The target is a DtxR family iron (metal) dependent repressor from Halobacteria.

Target sequence: MSATRQSGRGCSCIHPETCIDRHQGRYLIAVYRLTRSHDERVRTGTVSDRLEVSPASVTEMFDRLESEGLVDYEKQKGVTVTARGEKVARELVRRQRVVRAFFDSELGITLSPETGYRIGFVLPDEGIDRLRKLVDDSSGYTRSDE

Starting antibody Fv, numbered sequentially along each chain: VH: EVQLQESGPSLVKPSQTLSLTCSVTGDSVTRRLWSWIRKFPGNKLEYMGYIKFDGSTSYHPSLKSRISITRDTSKNQYYLQLNSVTTEDTATYYCASYGSRVWGAGTTVTVSS VL: DIVLTQSPATLSVTPGDSVSLSCRASQSVDFALHWYQQKSHESPRLLIKYTAWLVSGIPSRFSGSGSGTDFTLSINSVETEDFGMYFCQQTGQRPFTFGGGTKLEIK

The two are predicted to dock like this:
């Protein structure tokens, strides 16, 4: 949780206009990835199985994500991401991948997708950007003169 | 800048041990992870293994019983030993940084009677 | 072991052409797919990390795309210095493996 981004609601916001917590982000990413096969809504049961949570928990989270404008949820047909939801999901995935790539390429450590997500979620934007730059510049192995 | 240079014999007899040295300049051998990769005749590449920060290693499972990667911090070198070689171990051997950004020039080793 | 299948085995082109090289994994490697160039009598040279991350110093005419099992290296307007072998490598699962290579040659 980033202390510099805390407001009175107890959430950490990646995007100033969207307040999303770590649990919401997990569901949003799951919906995003499962719906990448174009125009296909994802059913509650599919997300329930993927995240290993109860269908009731999934339904409750879809309602929350819909109230934030991040998904389009139709109870009998399932869920898909909105344009805003896609942007948020892509950023969360980008942050996760930068963290996982850094640990892999620079430290020889394979992080799980979940650990990479958690670290990527809490780091400030500058932290993510600097980690990505270190991966990009690894060819020089930290230029001796900085 | 980091530079890697392989050295060792170009000819090894079957059943002997192949021993290669990688000399590292421009960085400490303990600051990075370092690997050995070989290229067989016919352009097939094999990632053999690497040595980690603490000196522990990770090896290709097919080589695990025959391979040893070690280092010497005072000489700033790391090493490959491959025991019980056969003609199928004939290849160009490269030392490389773990992320494979920096490669040595390669050394061709022929295993033949 | 994850098998990486590169196609075509050989690609004959004229400088200025745009080309795409394919790498297909036998199972998902997520985004951990990397591309190398090797010219005659040289060591491999890393071009792209993690599917699409262009390595510092590599010309922008090189780009990568794909995910999971299907990956592509694209060269927009091939230059004479680009001819040689191209290999993909995965680091999504141990042991790390390479593709069999694609030879890019002058027509």
């Amino acid at each position: 949780m980033s202390a510099t981004r805390q407001s009175g609601r107890g959430c950490s916001c990646i995007h100033p206009e969207t307040c999303i917590d770590r649990h919401q982000g997990r569901y949003l990413i799951a919906v995003y990835r499962l719906t990448r096969s174009h125009d296909e809504r994802v059913r509650t049961g599919t997300v329930s199985d993927r995240l290993e949570v109860s269908p009731a928990s999934v339904t409750e989270m879809f309602d929350r994500l819909e109230s934030e404008g991040l998904v389009d949820y139709e109870k009998q047909k399932g869920v898909t991401v909105t344009a805003r939801g896609e942007k948020v999901a892509r950023e969360l995935v980008r942050r996760q991948r930068v963290v996982r790539a850094f640990f892999d390429s620079e430290l020889g450590i394979t992080l799980s997708p979940e650990t990479g997500y958690r670290i990527g979620f809490v780091l400030p934007d500058e932290g993510i950007d600097r980690l990505r730059k270190l991966v990009d510049d690894s060819s020089g192995y930290t230029r001796s003169d900085e | 800048e980091v530079q890697l240079q392989e050295s060792g014999p170009s000819l090894v007899k079957p059943s002997q041990t192949l021993s290669l040295t990688c000399s590292v300049t421009g960085d400490s051998v303990t600051r990075r992870l370092w690997s050995w990769i070989r290229k067989f005749p016919g352009n097939k590449l094999e990632y053999m293994g690497y040595i980690k920060f603490d000196g522990s290693t990770s090896y290709h499972p097919s080589l695990k019983s025959r391979i040893s990667i070690t280092r010497d911090t005072s000489k700033n070198q790391y090493y490959l030993q491959l025991n019980s070689v056969t003609t199928e171990d004939t290849a160009t051997y490269y030392c490389a940084s773990y992320g494979s950004r920096v490669w040595g020039a390669g050394t061709t080793v022929t295993v033949s009677s | 072991d994850i098998v990486l299948t590169q196609s075509p085995a050989t690609l004959s082109v004229t400088p200025g052409d745009s080309v795409s090289l394919s790498c297909r994994a036998s199972q998902s490697v997520d985004f951990a797919l990397h591309w190398y160039q090797q010219k005659s009598h040289e060591s491999p040279r890393l071009l792209i990390k993690y599917t699409a991350w262009l390595v510092s110093g590599i010309p922008s005419r090189f780009s990568g795309s794909g995910s999971g099992t299907d990956f592509t290296l694209s060269i927009n307007s091939v230059e004479t210095e680009d001819f040689g072998m191209y290999f993909c490598q995965q680091t999504g699962q141990r042991p790390f493996t390479f593709g069999g290579g694609t030879k890019l040659e002058i027509k």

All structures and binding outcomes here are computer predictions rather than measurements.

Problem: What's the verdict on heavy-chain R31M/Y50L with light-chain Y50L?

Solution: Unfavourable, with far weaker predicted binding. Light-chain Tyr50 hydrogen-bonds to target Asp104 and the Ala101 backbone, and rests against Ala101, Ser105 and Val135. Leucine lacks its ring and hydroxyl, and the variant cannot be placed reliably. The two heavy-chain residues have little contact to lose, making the light-chain substitution the likeliest cause.

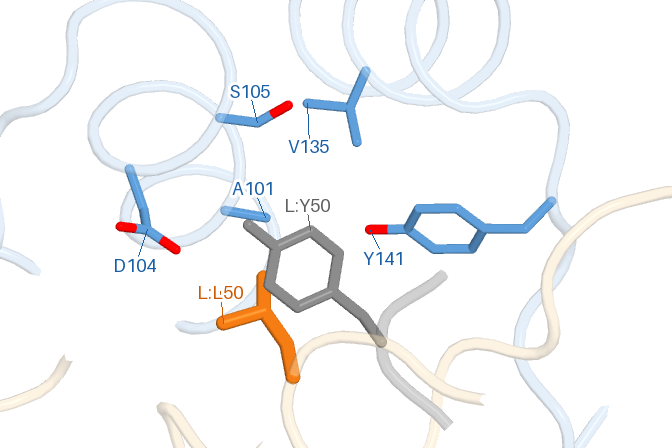
Light-chain Y50L near target Ala101, Asp104, Ser105 and Val135, with the old side chain gray, the new one orange and target residues blue. Here and below, any dashes link polar atoms that lie close in one sampled model; the description keeps to bonds found in a majority of the models.

Problem: Is it true, as my colleague thinks, that heavy-chain R32M with light-chain T91R binds more poorly than the working design?

Solution: No, predicted binding is comparable, and neither substitution is kept. Heavy-chain Met32 loses arginine's contact with target Tyr141, which seems dispensable. Light-chain Arg91, like threonine, only grazes target Asp104 and forms no salt bridge.

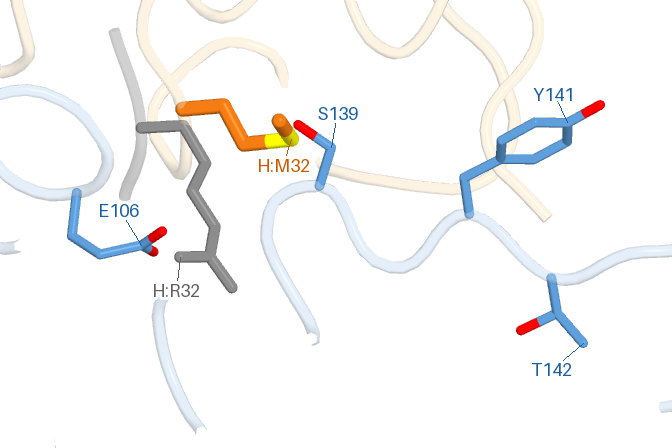
Heavy-chain R32M near target Tyr141.

Problem: After heavy-chain F53W with light-chain Y50V, does binding go down?

Solution: Yes, predicted binding falls sharply. Valine cannot reproduce the hydrogen bonds of light-chain Tyr50, and tryptophan may be too bulky where heavy-chain Phe53 meets target Leu107. With no dependable structure for the variant, both explanations are tentative.

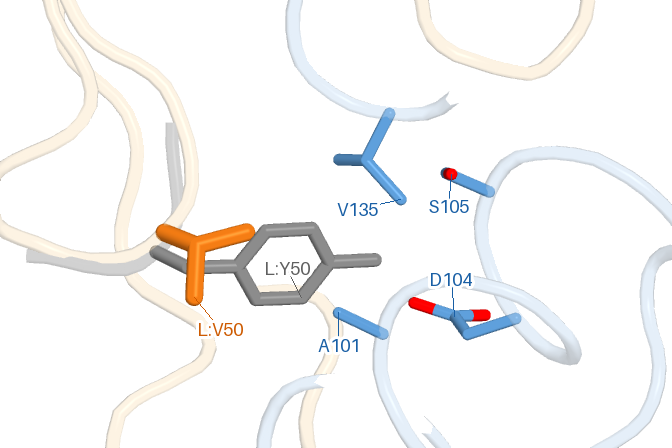
Light-chain Y50V, overlaid on the earlier pose, near target Ala101 and Asp104.

Problem: Does light-chain K49Y/S56D improve complementarity with the target?

Solution: No, modelled binding worsens. Light-chain Tyr49 trades lysine's hydrogen bonds to target Ser138 and the Val135 backbone for one to Asp136, plus some packing. Light-chain Asp56 sits near target Asp137, where like charges probably repel.

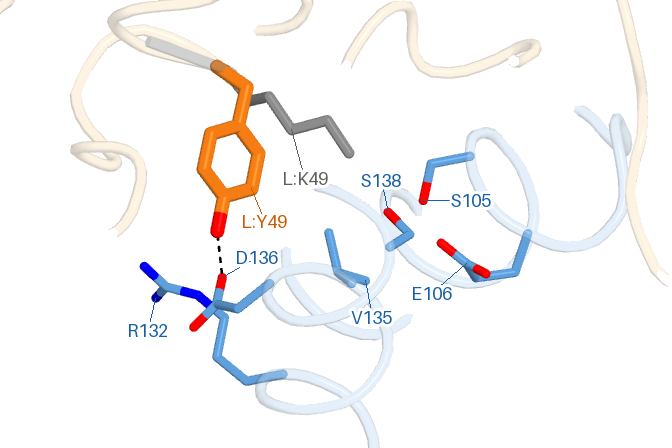
Light-chain K49Y near target Val135, Asp136 and Ser138.

Problem: Assume heavy-chain Y50L/V102A is introduced. Is binding predicted to drop?

Solution: No, it is predicted to stay about level, and the starting design stays. Heavy-chain Leu50 loses a glancing contact with target Gly108, and the short heavy-chain Ala102 hardly reaches target Tyr141. Neither contact appears important.

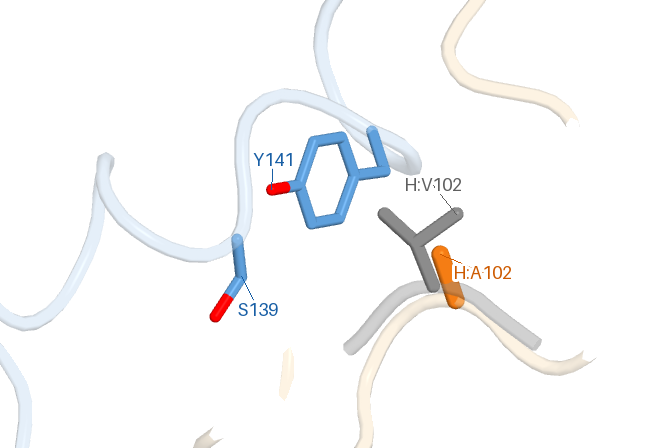
Heavy-chain V102A near target Ser139 and Tyr141.

Problem: What's the verdict on heavy-chain L33I/Y50R with light-chain W53S?

Solution: Very unfavourable, with much weaker computed binding. Light-chain Trp53 covers target Val98, Ala101, Arg132 and Val135, a surface serine is too small to span. That loss may explain why no convincing complex emerges, though the heavy-chain substitutions could contribute.

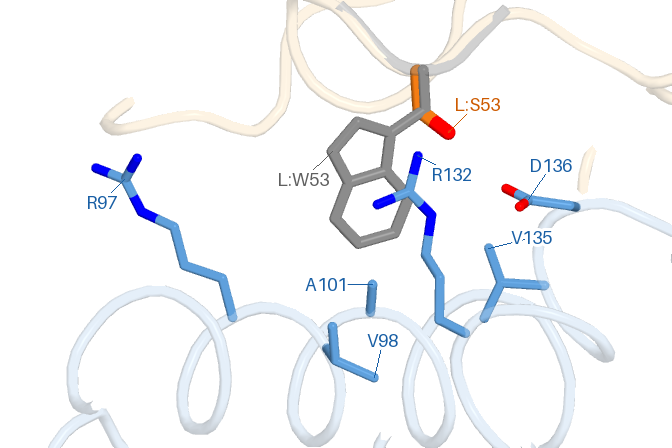
Light-chain W53S, overlaid on the earlier pose, near target Val98, Ala101, Arg132 and Val135.

Problem: My colleague expects heavy-chain G99N with light-chain A52D to bind more poorly. Do you agree?

Solution: No, it is predicted to bind more strongly, and both substitutions enter the working design. Where glycine has no lasting contact, the amide of heavy-chain Asn99 hydrogen-bonds to target Glu106 and Ser138. Heavy-chain Arg101 and light-chain Lys49 also gain hydrogen bonds. Light-chain Asp52 stays clear of the target, so the asparagine looks more influential, but this round does not separate them.

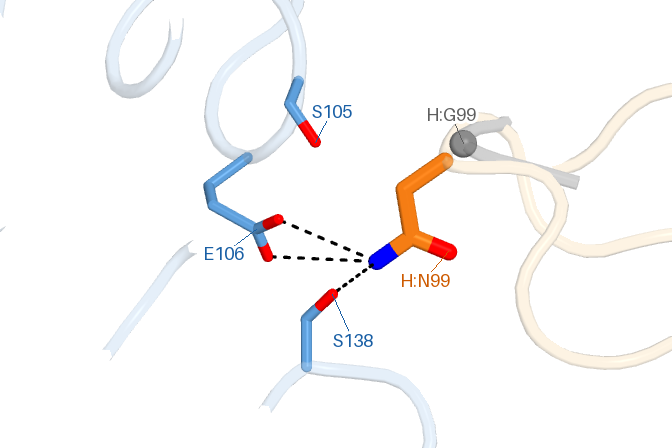
Heavy-chain G99N near target Ser105, Glu106 and Ser138.

Problem: May I ask whether binding goes down after heavy-chain L33I with light-chain Y50G?

Solution: Yes, it goes down steeply in the prediction. Heavy-chain Ile33 still meets target Leu107. Light-chain Gly50 offers only a backbone hydrogen bond to target Arg97, apparently a poor exchange for tyrosine's packing and polar contacts.

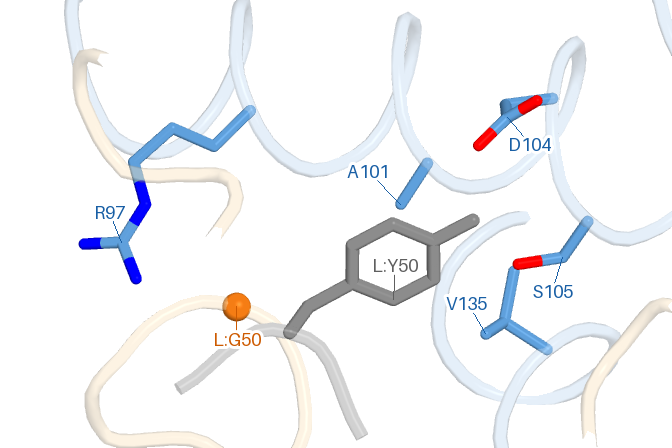
Light-chain Y50G near target Arg97, Ala101 and Asp104.

Problem: Does heavy-chain R101A with light-chain A32F/S56Y improve the fit?

Solution: Yes, predicted binding improves, and all three are carried forward. Light-chain Phe32 lies against target Arg100 and Asp104, plausibly filling space that alanine leaves empty. Heavy-chain Ala101 gives up arginine's hydrogen bonds to the target backbone at Val135 and Asp136 and settles against Ser139. Light-chain Tyr56 merely brushes target Thr142. No single substitution can be credited.

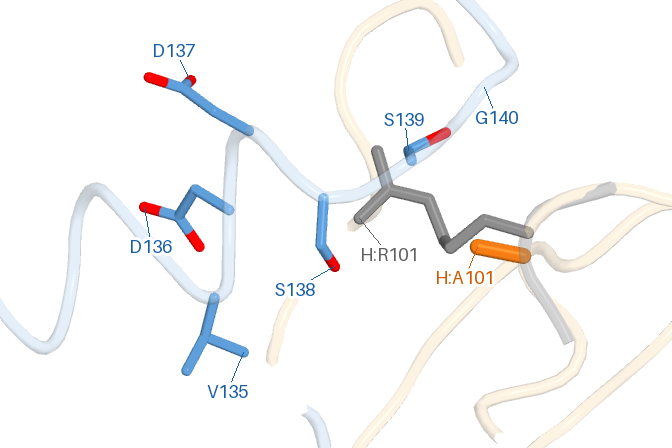
Heavy-chain R101A near target Val135, Asp136 and Ser139.

Problem: Suppose heavy-chain L33I/A101R and light-chain F32A are introduced. Is binding predicted to drop?

Solution: Yes, a drop is predicted. Heavy-chain Arg101 forms a salt bridge with target Glu106, and heavy-chain Ile33 still touches target Leu107, but light-chain Ala32 loses the ring's contacts. The salt bridge seems insufficient compensation, although the three effects remain entangled.

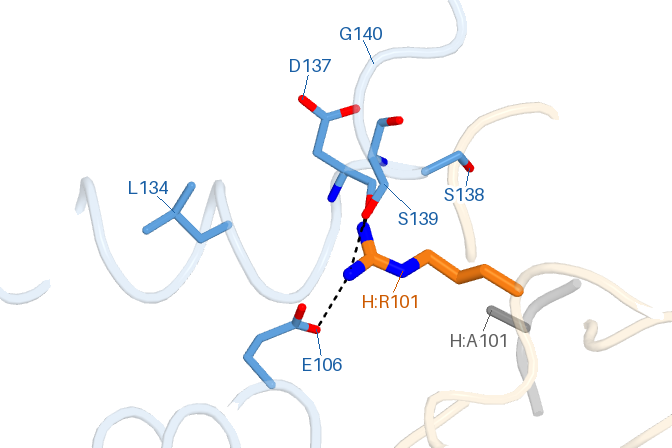
Heavy-chain A101R near target Glu106, Asp137 and Ser139.

Problem: What's the verdict on heavy-chain Y98L/N99D with light-chain R94T?

Solution: Unfavourable, with weaker modelled binding. Heavy-chain Leu98 loses tyrosine's hydrogen bond to target Asp104, and light-chain Thr94 loses arginine's to target Thr110. Heavy-chain Asp99 keeps its bond to target Ser138 but puts a negative charge beside Glu106, probably an unwelcome replacement for a hydrogen-bond donor.

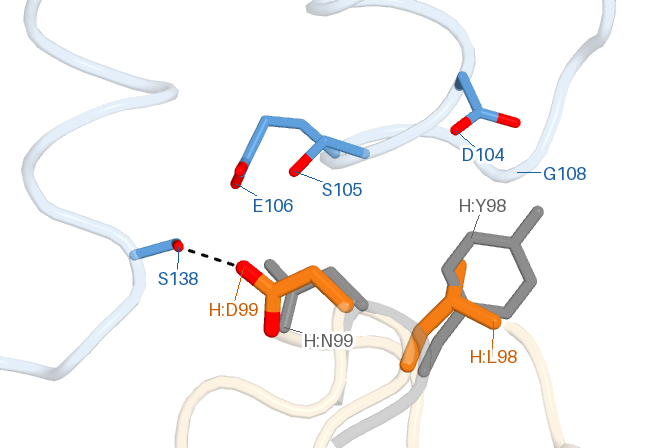
Heavy-chain Y98L/N99D near target Asp104, Glu106 and Ser138.

Problem: Does light-chain F31W/Y50R bind more poorly than the working design, as my colleague thinks?

Solution: Yes, far more poorly, according to the prediction. Light-chain Phe31 lies along target Arg97 and Arg100, where tryptophan may not fit. Arginine could in principle pair with target Asp104, but may not pack as light-chain Tyr50 does. The variant's placement is too uncertain to check either idea.

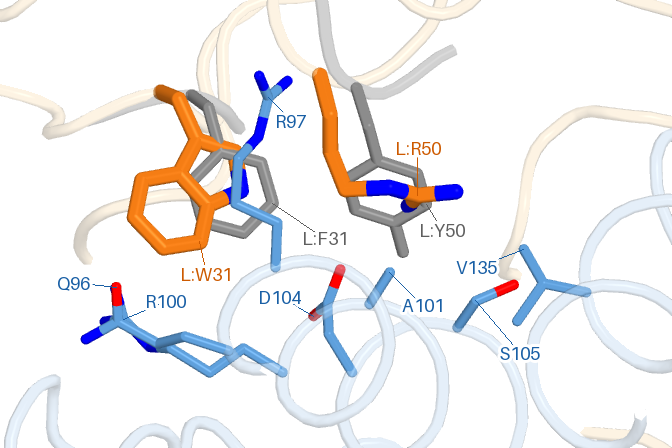
Light-chain F31W/Y50R near target Arg97, Arg100 and Asp104.

Problem: After light-chain Y50Q/R94M, does binding go down?

Solution: Yes, computed binding falls a long way. Light-chain Gln50 touches target Ala101 and bonds through its backbone to Arg97, but loses tyrosine's hydrogen bonds. Light-chain Met94 releases target Thr110, and heavy-chain Tyr98 loses its bond to target Asp104. A new salt bridge from light-chain Asp52 to target Arg97 apparently cannot compensate.

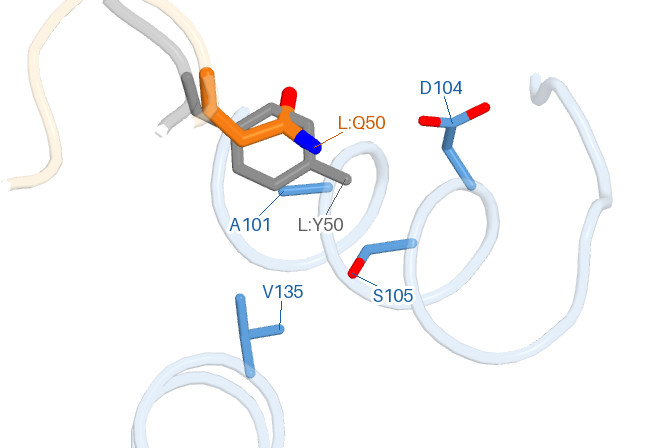
Light-chain Y50Q near target Ala101, Asp104 and Ser105.

Problem: Does light-chain F31E/F32D/K49V improve complementarity?

Solution: No, predicted binding is much worse. Acids might seem suited to target Arg97 and Arg100, but they replace two packing rings, and light-chain Asp32 could be repelled by target Asp104. Valine also lacks lysine's amine for bonding to the target backbone. These are inferences, since no trustworthy arrangement is found.

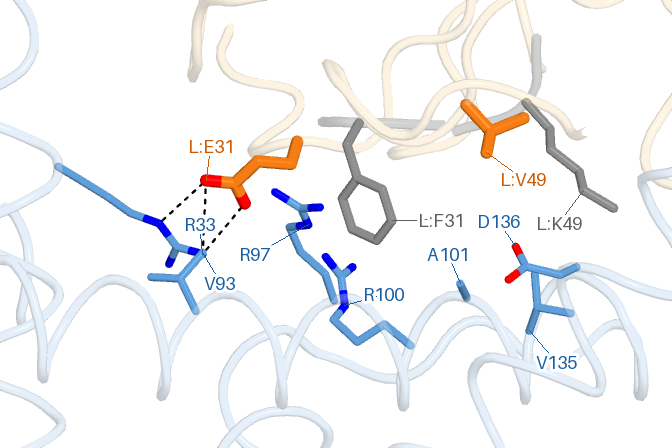
Light-chain F31E/K49V near target Arg97, Arg100 and Val135.

Problem: Assume heavy-chain Y98N and light-chain T91Y are introduced. Is binding predicted to drop?

Solution: Yes, it is expected to drop. Heavy-chain Asn98 bonds to target Ser105 and Glu106 instead of Asp104, while heavy-chain Asn99 loses its own bond to Glu106, suggesting that the neighbours compete. Light-chain Tyr91 only skims target Asp104, as threonine does.

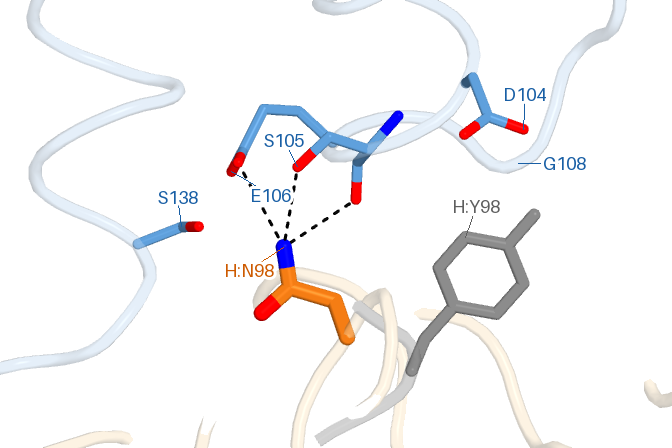
Heavy-chain Y98N near target Asp104, Ser105 and Glu106.

Problem: What's the verdict on heavy-chain R32L/Y98K with light-chain W53H?

Solution: Strongly unfavourable, with far weaker predicted binding. Heavy-chain Leu32 gains contact with target Glu106, and heavy-chain Lys98 forms a salt bridge with target Asp104. However, light-chain His53 exchanges tryptophan's broad packing for a hydrogen bond to target Asp136, and bonds to target Glu106 and Thr110 disappear elsewhere. The losses seem to outweigh the gains.

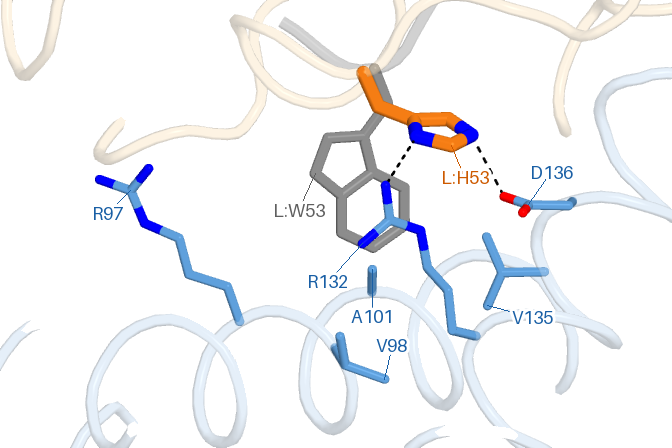
Light-chain W53H near target Val98, Arg132, Val135 and Asp136.

The best design carries heavy-chain G99N/R101A and light-chain A32F/A52D/S56Y. It is predicted to bind far better than the start, with a confidently modelled interface.

Final sequence: VH: EVQLQESGPSLVKPSQTLSLTCSVTGDSVTRRLWSWIRKFPGNKLEYMGYIKFDGSTSYHPSLKSRISITRDTSKNQYYLQLNSVTTEDTATYYCASYNSAVWGAGTTVTVSS VL: DIVLTQSPATLSVTPGDSVSLSCRASQSVDFFLHWYQQKSHESPRLLIKYTDWLVYGIPSRFSGSGSGTDFTLSINSVETEDFGMYFCQQTGQRPFTFGGGTKLEIK

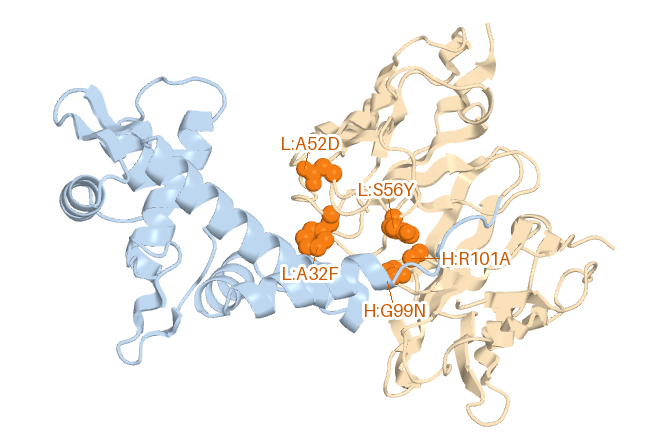
The final complex, with the target pale blue, the binder pale orange and side chains that differ from the start as orange spheres.

The predictions favour aromatic side chains against this target's helices. Light-chain Tyr50 combines packing and hydrogen bonds around target Ala101, Asp104 and Ser105, while light-chain Trp53 covers the patch around target Val98 and Val135. Every variant replacing either fares far worse, though always alongside other substitutions. Light-chain Phe31 and Phe32 extend the packing around target Arg100.

They also favour well-placed hydrogen-bond donors: heavy-chain Tyr98 for target Asp104, heavy-chain Asn99 for target Ser105, Glu106 and Ser138, light-chain Lys49 for the target's Val135 backbone, and light-chain Arg94 for target Thr110. Hydrophobic heavy-chain Leu33 and Phe53 meet target Leu107, light-chain Asp30 pairs with target Arg100, and alanine suffices at heavy-chain position 101. The predictions argue against shrinking the central rings, trading their packing for a salt bridge or hydrogen bond, and placing acids near target Asp104, Glu106 or Asp137.